# Editing a minibinder against chorismate mutase

The surface that this binder covered on chorismate mutase was mostly β-strand, a spread of hydrophobic side chains mixed with polar and charged ones, with a loop alongside. The binder, a 68-residue miniprotein, met it mainly with strands of its own.

Target sequence: MMGEKQLFAIRGAVQCRNEAADITDQVSGLYDEILRLNSLDEEAIVSVVFSVTGDLDEKNPAAALRQSGRAQNLALFAVQEARVKGGLERTIRVLIHCYLPPETEIRHSYRNGAEVLRPDRAP

Starting binder: GEVYVLEFEVPEDFTEEELEDAEEQAKKFLDEYAGDDDPVLAFLLNEDGEYLASFLIDKNGNKVFVSN

Folding the sequences together gives this model.
């Protein structure tokens, strides 16, 4: 029986300093790790959505990713994260929508201080 | 392919019914306007335009919902 590709949402997050260079480095590293961990080619990606806390305003993460030479033909979005009391500061989250084989075990990536956000959910 | 974007303003404690209403509207848009390989990405935003959640749907019956 031939398997169909299935839609997945892969998550990640990173803390950054509010500096264009650090935002670029952390966003690019997060993107690269997600692709590596999931054996994901850009051709399988539908969209990449970044959310940003209000204290990171020196560089748009979608622009940073594009300008780093990645995701040249992809739909990239950046949105402001809703403020929640007690939320993690200086955080960029990413959501990658992609098609992968149905039995794929997705690997999320949380880096540079954002490890506390890793979902702790059983299936 | 293209990714179509919809934005829905919702309260921060939006209900399952409000989500279902947004999904129904996105499905109608998908069926009427999107090409065969063109998914719809929908943002659920508060009144200040800040991100609460999103979903993506396509014509093959796939749907993924994510909230922070």
């Amino acid at each position: 029986m031939m398997g169909e590709k299935q839609l997945f949402a892969i998550r990640g997050a990173v803390q950054c300093r509010n500096e264009a260079a650090d935002i670029t480095d952390q966003v690019s590293g997060l993107y690269d790790e997600i692709l590596r961990l999931n054996s994901l080619d850009e051709e399988a990606i539908v969209s990449v959505v970044f959310s940003v806390t209000g204290d990171l305003d020196e560089k748009n993460p979608a622009a940073a990713l594009r300008q780093s030479g990645r995701a040249q033909n992809l739909a990239l979005f950046a949105v402001q994260e809703a403020r929640v009391k007690g939320g993690l500061e200086r955080t960029i989250r990413v959501l990658i929508h992609c098609y992968l084989p149905p039995e794929t075990e997705i690997r999320h990536s949380y880096r540079n201080g954002a490890e506390v956000l890793r979902p702790d959910r059983a299936p | 392919g293209e990714v179509y974007v919809l934005e829905f303003e919702v309260p921060e404690d939006f209900t399952e019914e409000e989500l279902e209403d947004a999904e129904e509207q996105a499905k109608k848009f998908l069926d009427e306007y999107a090409g065969d390989d063109d998914p719809v990405l929908a943002f659920l935003l508060n009144e200040d335009g800040e991100y609460l959640a999103s979903f993506l749907i396509d014509k093959n019956g796939n749907k993924v919902f994510v909230s922070n």

Each trial edited the baseline, meaning the best design up to that point. All structures and changes in binding were predicted, and none was measured.

## Trial 1: L41→F and N68→S

In the starting binder, L41 on strand 2 rested against the target's F77, and the terminal N68 against its R93. Changing them to phenylalanine and serine brought a large predicted loss. The variant had no reliable placement. Perhaps the ring crowded F77, but the edits could not be judged separately.

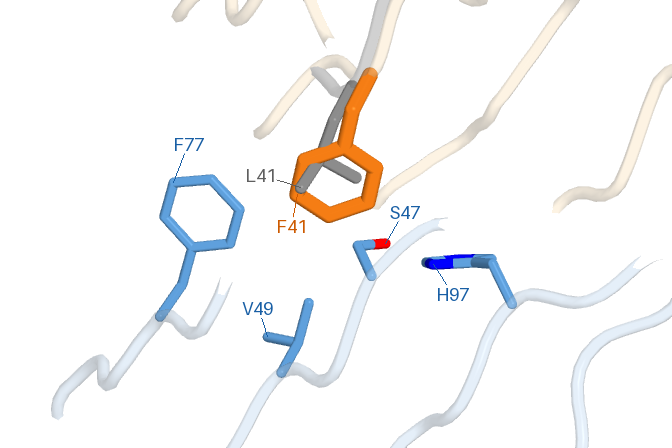
L41→F near target S47, V49, F77 and H97, with the old side chain gray, the new one orange and target residues blue. These views use one predicted model apiece and draw its polar contacts as dashes; the discussion ignores those that don't recur across predictions.

## Trial 2: L41→V and D58→V

Valines replaced L41, beside target F77, and strand 3's D58, which hydrogen-bonded to target Y99. The result was a predicted loss. V41 only grazed the target's S47, V49 and F77, and V58 hardly reached Y99. Looser packing and the missing hydrogen bond probably outweighed new contacts elsewhere with target V46 and F77.

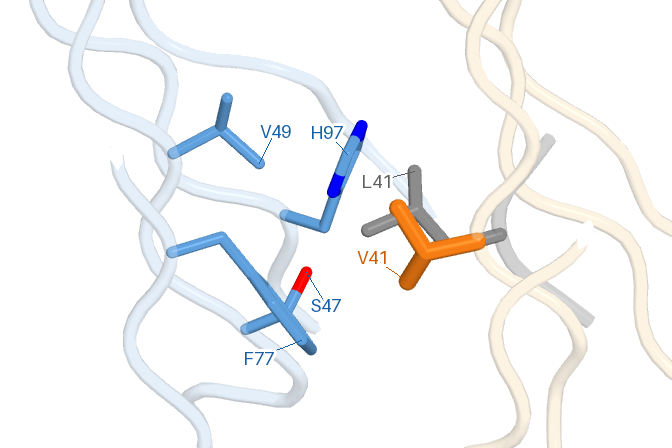
L41→V among target S47, V49, F77 and H97.

## Trial 3: L41→R and N68→A

Next, arginine took the place of L41, on target F77, and alanine that of N68, on target R93. The predicted loss was large, and the binding geometry uncertain. A charge would plausibly be costly in that hydrophobic spot, though the alanine may also have mattered.

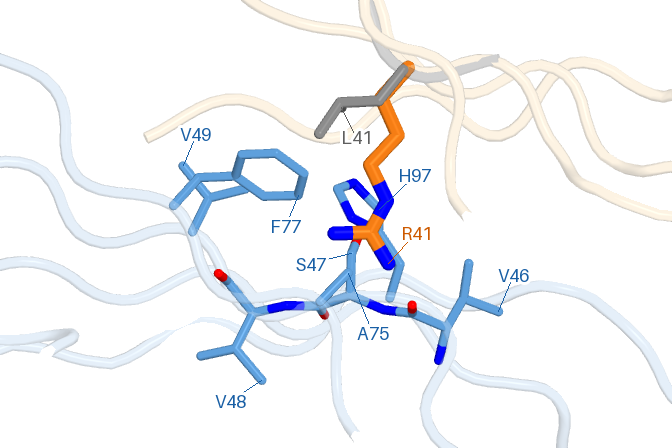
L41→R, overlaid on the earlier design's pose, near target V46, V49 and F77.

## Trial 4: E50→N and L56→G

Both edits lay on strand 3, where E50 touched the target's Q80 and A82, and L56 its L7 and H97. A large predicted loss followed, with no dependable pose. Glycine removes the side chain and tends to destabilize strands, making it a reasonable suspect.

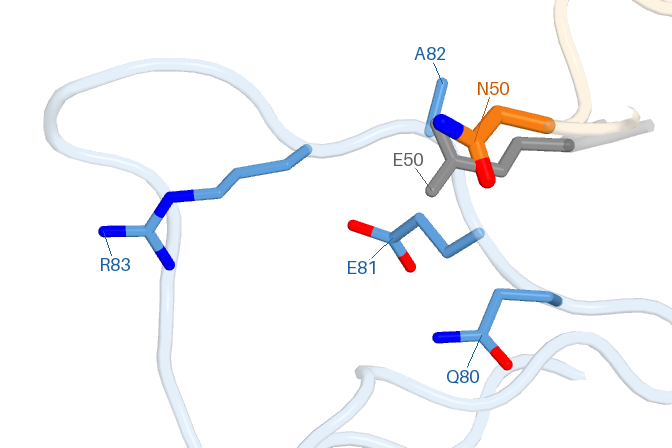
E50→N, overlaid on the earlier design's pose, beside target Q80 to R83.

## Trial 5: V3→T and V64→I

V3, on strand 1, met target V46, while V64, on strand 4, covered target L7, F8 and A9. Threonine and isoleucine together gave a predicted loss. I64 kept the same partners, but T3 only brushed V46, suggesting that a hydroxyl was a poor substitute for a methyl there.

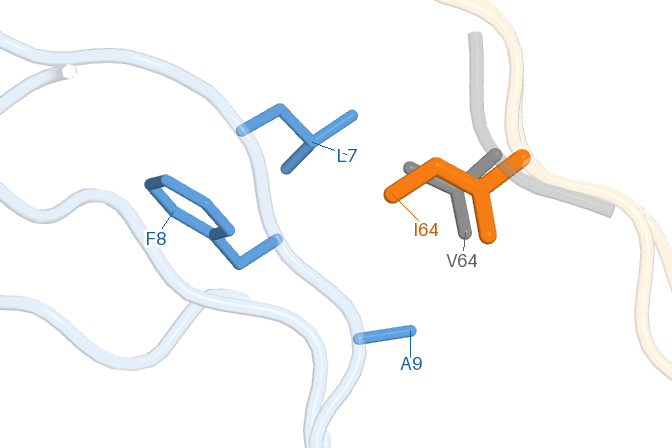
V64→I against target L7, F8 and A9.

## Trial 6: F43→M and Y51→F

F43, on strand 2, sat against the target's V49, F77 and V79. Y51, on strand 3, also touched V79 and paired its backbone with target Q80 and A82. These edits produced a large predicted loss and left the complex unresolved. Phenylalanine can make the same backbone bonds, so the missing ring at 43 or hydroxyl at 51 seemed likelier causes.

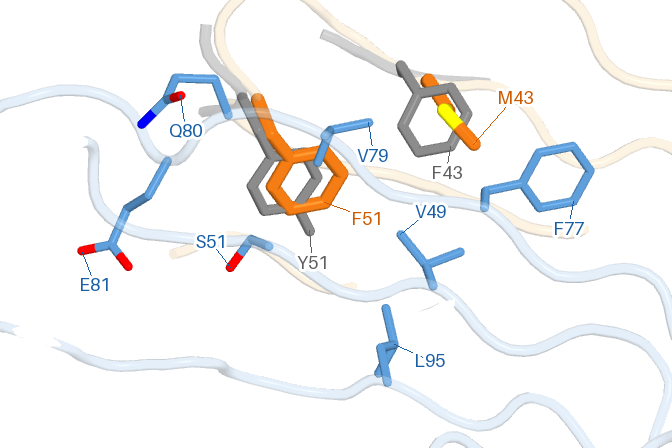
Y51→F and F43→M with target V49, F77, V79 and Q80.

## Trial 7: V3→W and V64→F

Aromatic rings now replaced V3, beside target V46, and V64, over target L7, F8 and A9. This was a large predicted loss. No trustworthy arrangement emerged, and either ring may have been too bulky.

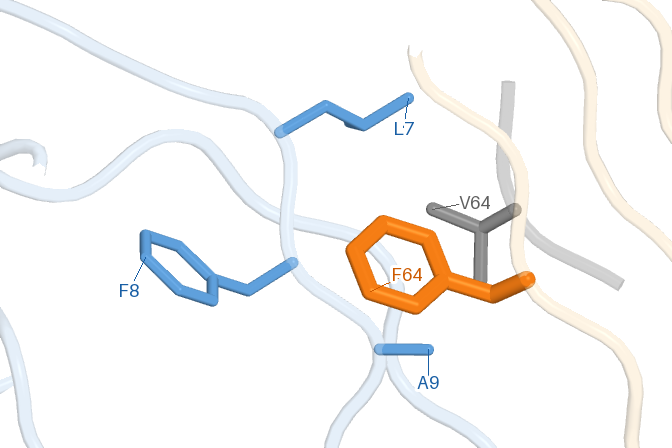
V64→F beside target L7, F8 and A9.

## Trial 8: L56→H and D58→I

L56, against target L7 and H97, became more polar, while D58, bonded to target Y99, became hydrophobic. The exchange led to a large predicted loss, without a clear pose. Isoleucine's side chain cannot hydrogen-bond, and histidine may have packed less well than leucine.

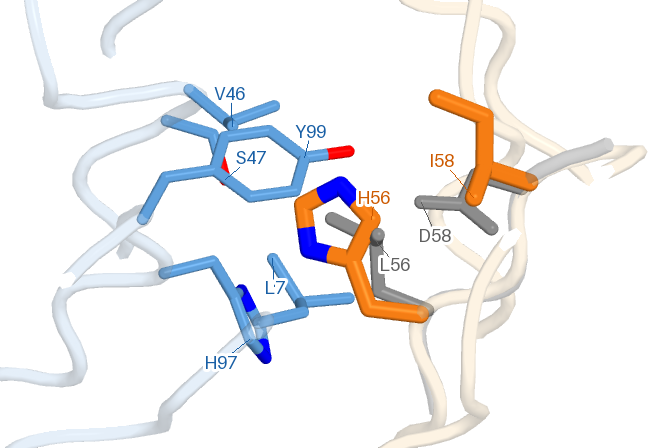
L56→H and D58→I with target L7, V46, H97 and Y99.

## Trial 9: E50→D and N62→Y

E50, on target Q80 and A82, was shortened, and strand 4's N62, on target L7, became tyrosine. The pair showed a large predicted loss. D50 kept A82 but lost Q80, while Y62 still touched L7. Shorter reach may have contributed, but the contacts hardly explained so large an effect.

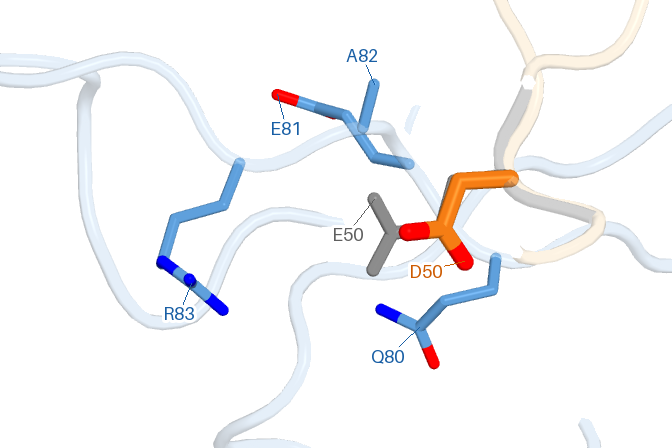
E50→D alongside target Q80 to R83.

## Trial 10: E50→R and D58→L

This trial reversed the charge of E50, next to target Q80 and A82, and put leucine at D58, the partner of target Y99. Again the predicted loss was large, and the binder could not be placed with confidence. Repulsion from target R83 or the forfeited hydrogen bond could have been responsible.

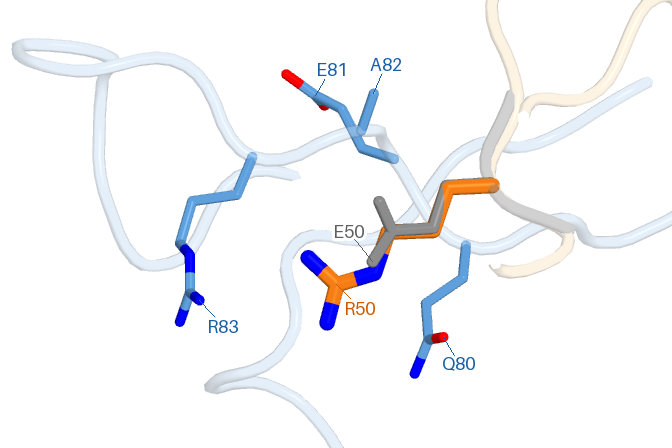
E50→R near target Q80 to R83.

## Trial 11: S54→L

S54, on strand 3, made only glancing contact with target L95. Leucine alone caused a large predicted loss. Yet it packed against the target's V49 and L95, while binder V64 traded target F8 for H97. The added bulk may have disturbed the neighbouring fit, so new hydrophobic contact was no guarantee of a gain.

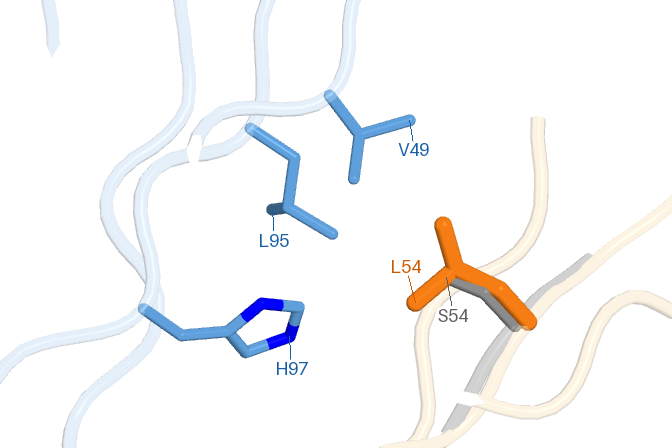
S54→L facing target V49, L95 and H97.

## Trial 12: E50→Q and N68→F

E50, against target Q80 and A82, became a neutral amide, and N68, against target R93, became aromatic. Together they incurred a large predicted loss. With no credible pose to inspect, the cause remained open.

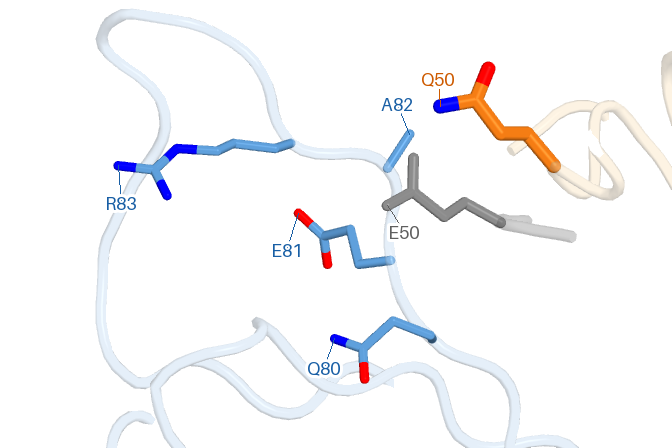
E50→Q next to target Q80 to R83.

## Trial 13: V66→H

V66, on strand 4, lay against the target's R11 and L95. Histidine delivered a predicted gain and entered the baseline. Its partners were unchanged, but a modest polar ring may have better suited a site shared by a charged and a hydrophobic side chain.

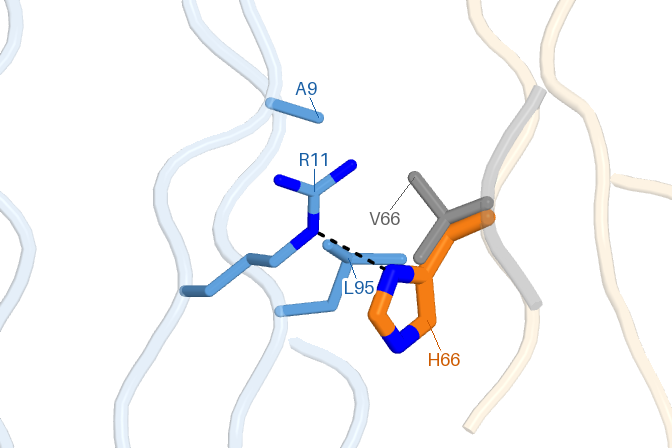
V66→H with target A9, R11 and L95.

## Trial 14: Y51→R

Arginine replaced Y51, which touched target V79 and made backbone hydrogen bonds with target Q80 and A82. A predicted loss resulted. R51 nevertheless kept those interactions and formed a salt bridge with target E81, to which binder N68 also hydrogen-bonded. These additions apparently did not make up for tyrosine's aromatic surface.

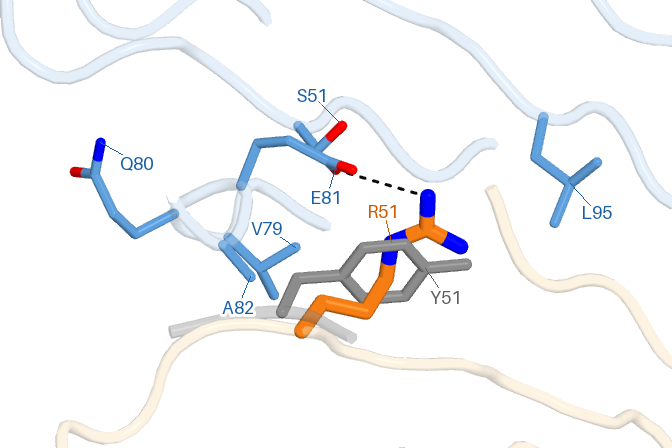
Y51→R near target V79, Q80, E81 and A82.

## Trial 15: H66→W

H66, on target R11 and L95, was enlarged to tryptophan. That meant a predicted loss, so histidine stayed. W66 retained both partners. Elsewhere, binder V3 gained contact with target V46, and E50 lost a salt bridge to target R83 present in this baseline. The site seemed to prefer an intermediate size or greater polarity.

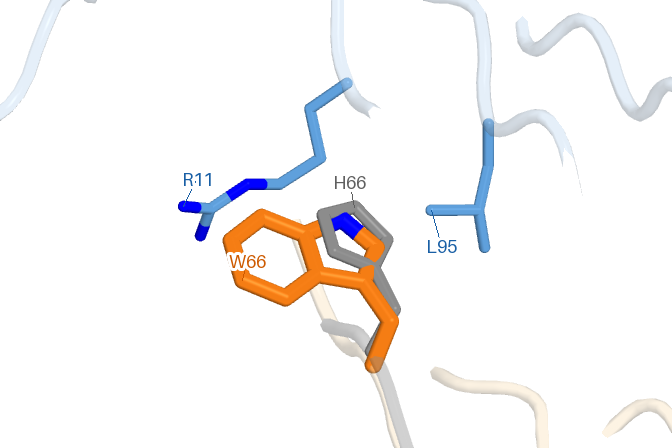
H66→W against target R11 and L95.

## Trial 16: F43→N and E50→L

F43, over target V49, F77 and V79, became asparagine. E50, which touched target Q80 and A82 and paired with R83, became leucine. There was a large predicted loss and no settled binding mode. Removing the aromatic ring, the charge or both probably accounted for it.

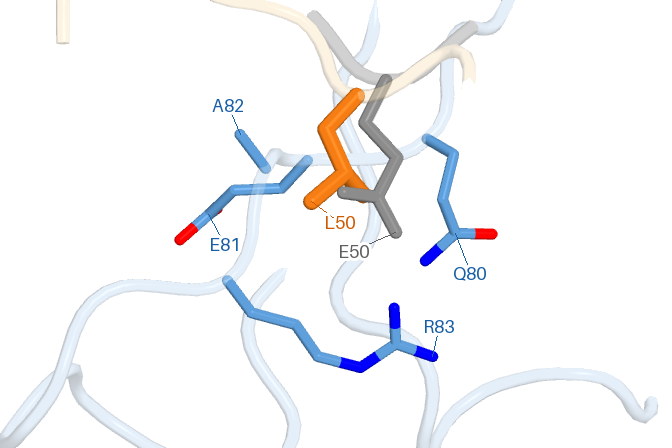
E50→L, overlaid on the earlier design's pose, near target Q80 to R83.

## Trial 17: K27→E and N62→Q

K27, on the binder's helix, had no lasting contact with the target, whereas N62 touched target L7. The edits yielded a predicted gain, and both were kept. Q62 packed against target Q6 and L7 and hydrogen-bonded to the L7 backbone. Binder V3 gained contact with target V46, although E50's salt bridge disappeared. Glutamine's extra reach was a plausible explanation, but E27, still without a steady partner, could have helped indirectly.

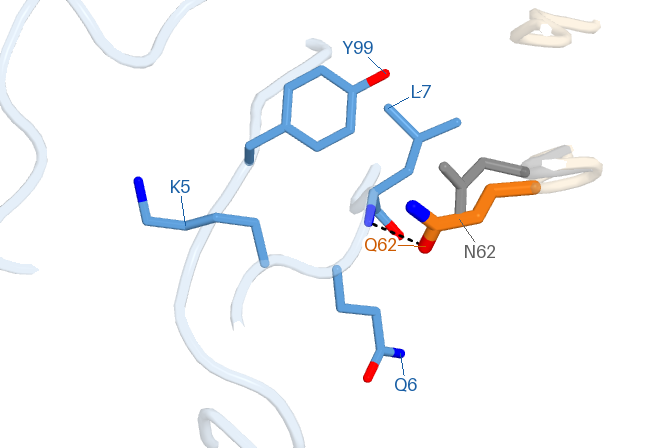
N62→Q with target K5, Q6, L7 and Y99.

## Trial 18: V5→A and P39→A

Alanines replaced V5, on strand 1 against target F77, and P39, on strand 2 skimming target V46. A predicted gain carried both into the baseline. The alanines kept those contacts, while binder V3 now reached F77 and binder L56 reached V46. A smaller side chain, or a strand freed of proline, may have let the neighbours settle closer.

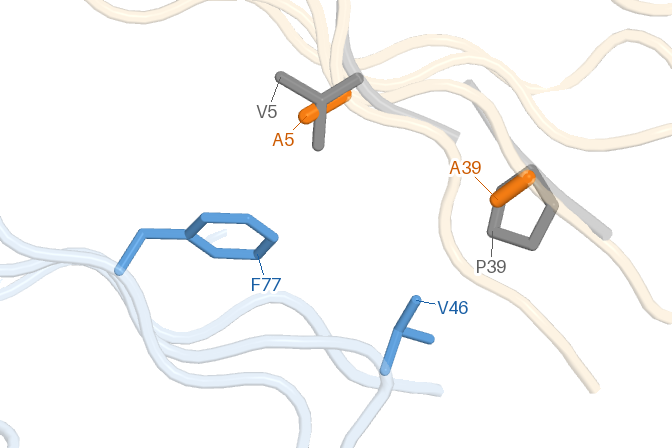
V5→A and P39→A beside target V46 and F77.

## The final design: V5→A, K27→E, P39→A, N62→Q and V66→H

The best design combined these edits, with a confidently modelled interface and a large predicted gain over the start.

Final binder: GEVYALEFEVPEDFTEEELEDAEEQAEKFLDEYAGDDDAVLAFLLNEDGEYLASFLIDKNGQKVFHSN

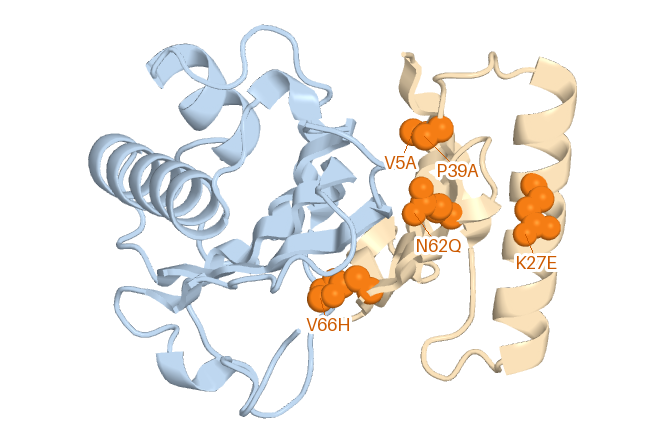
The whole final complex, with the target pale blue, the binder pale orange and side chains that differ from the start as orange spheres.

So what did this target want? The predictions favored a hydrophobic centre, with binder V3, L41, F43 and L56 covering the target's V46, V49, F77, V79 and H97, and binder V64 on target L7 to A9. Small residues at binder positions 5, 39 and 54 went well with that packing.

Around the centre, they favored tyrosine at 51, its backbone paired with target Q80 and A82, and histidine at 66, against target R11 and L95. The preferred design also had glutamate at 50, aspartate at 58 bonded to target Y99, and glutamine at 62 bonded to the backbone of target K5 and L7, though these positions were only edited alongside others.

The changes to avoid, by the same predictions, were extra bulk at 54 or beyond histidine at 66, and arginine at 51. Paired edits also cautioned against polar or oversized replacements in the hydrophobic centre. Fit appeared to matter more than simply adding contacts.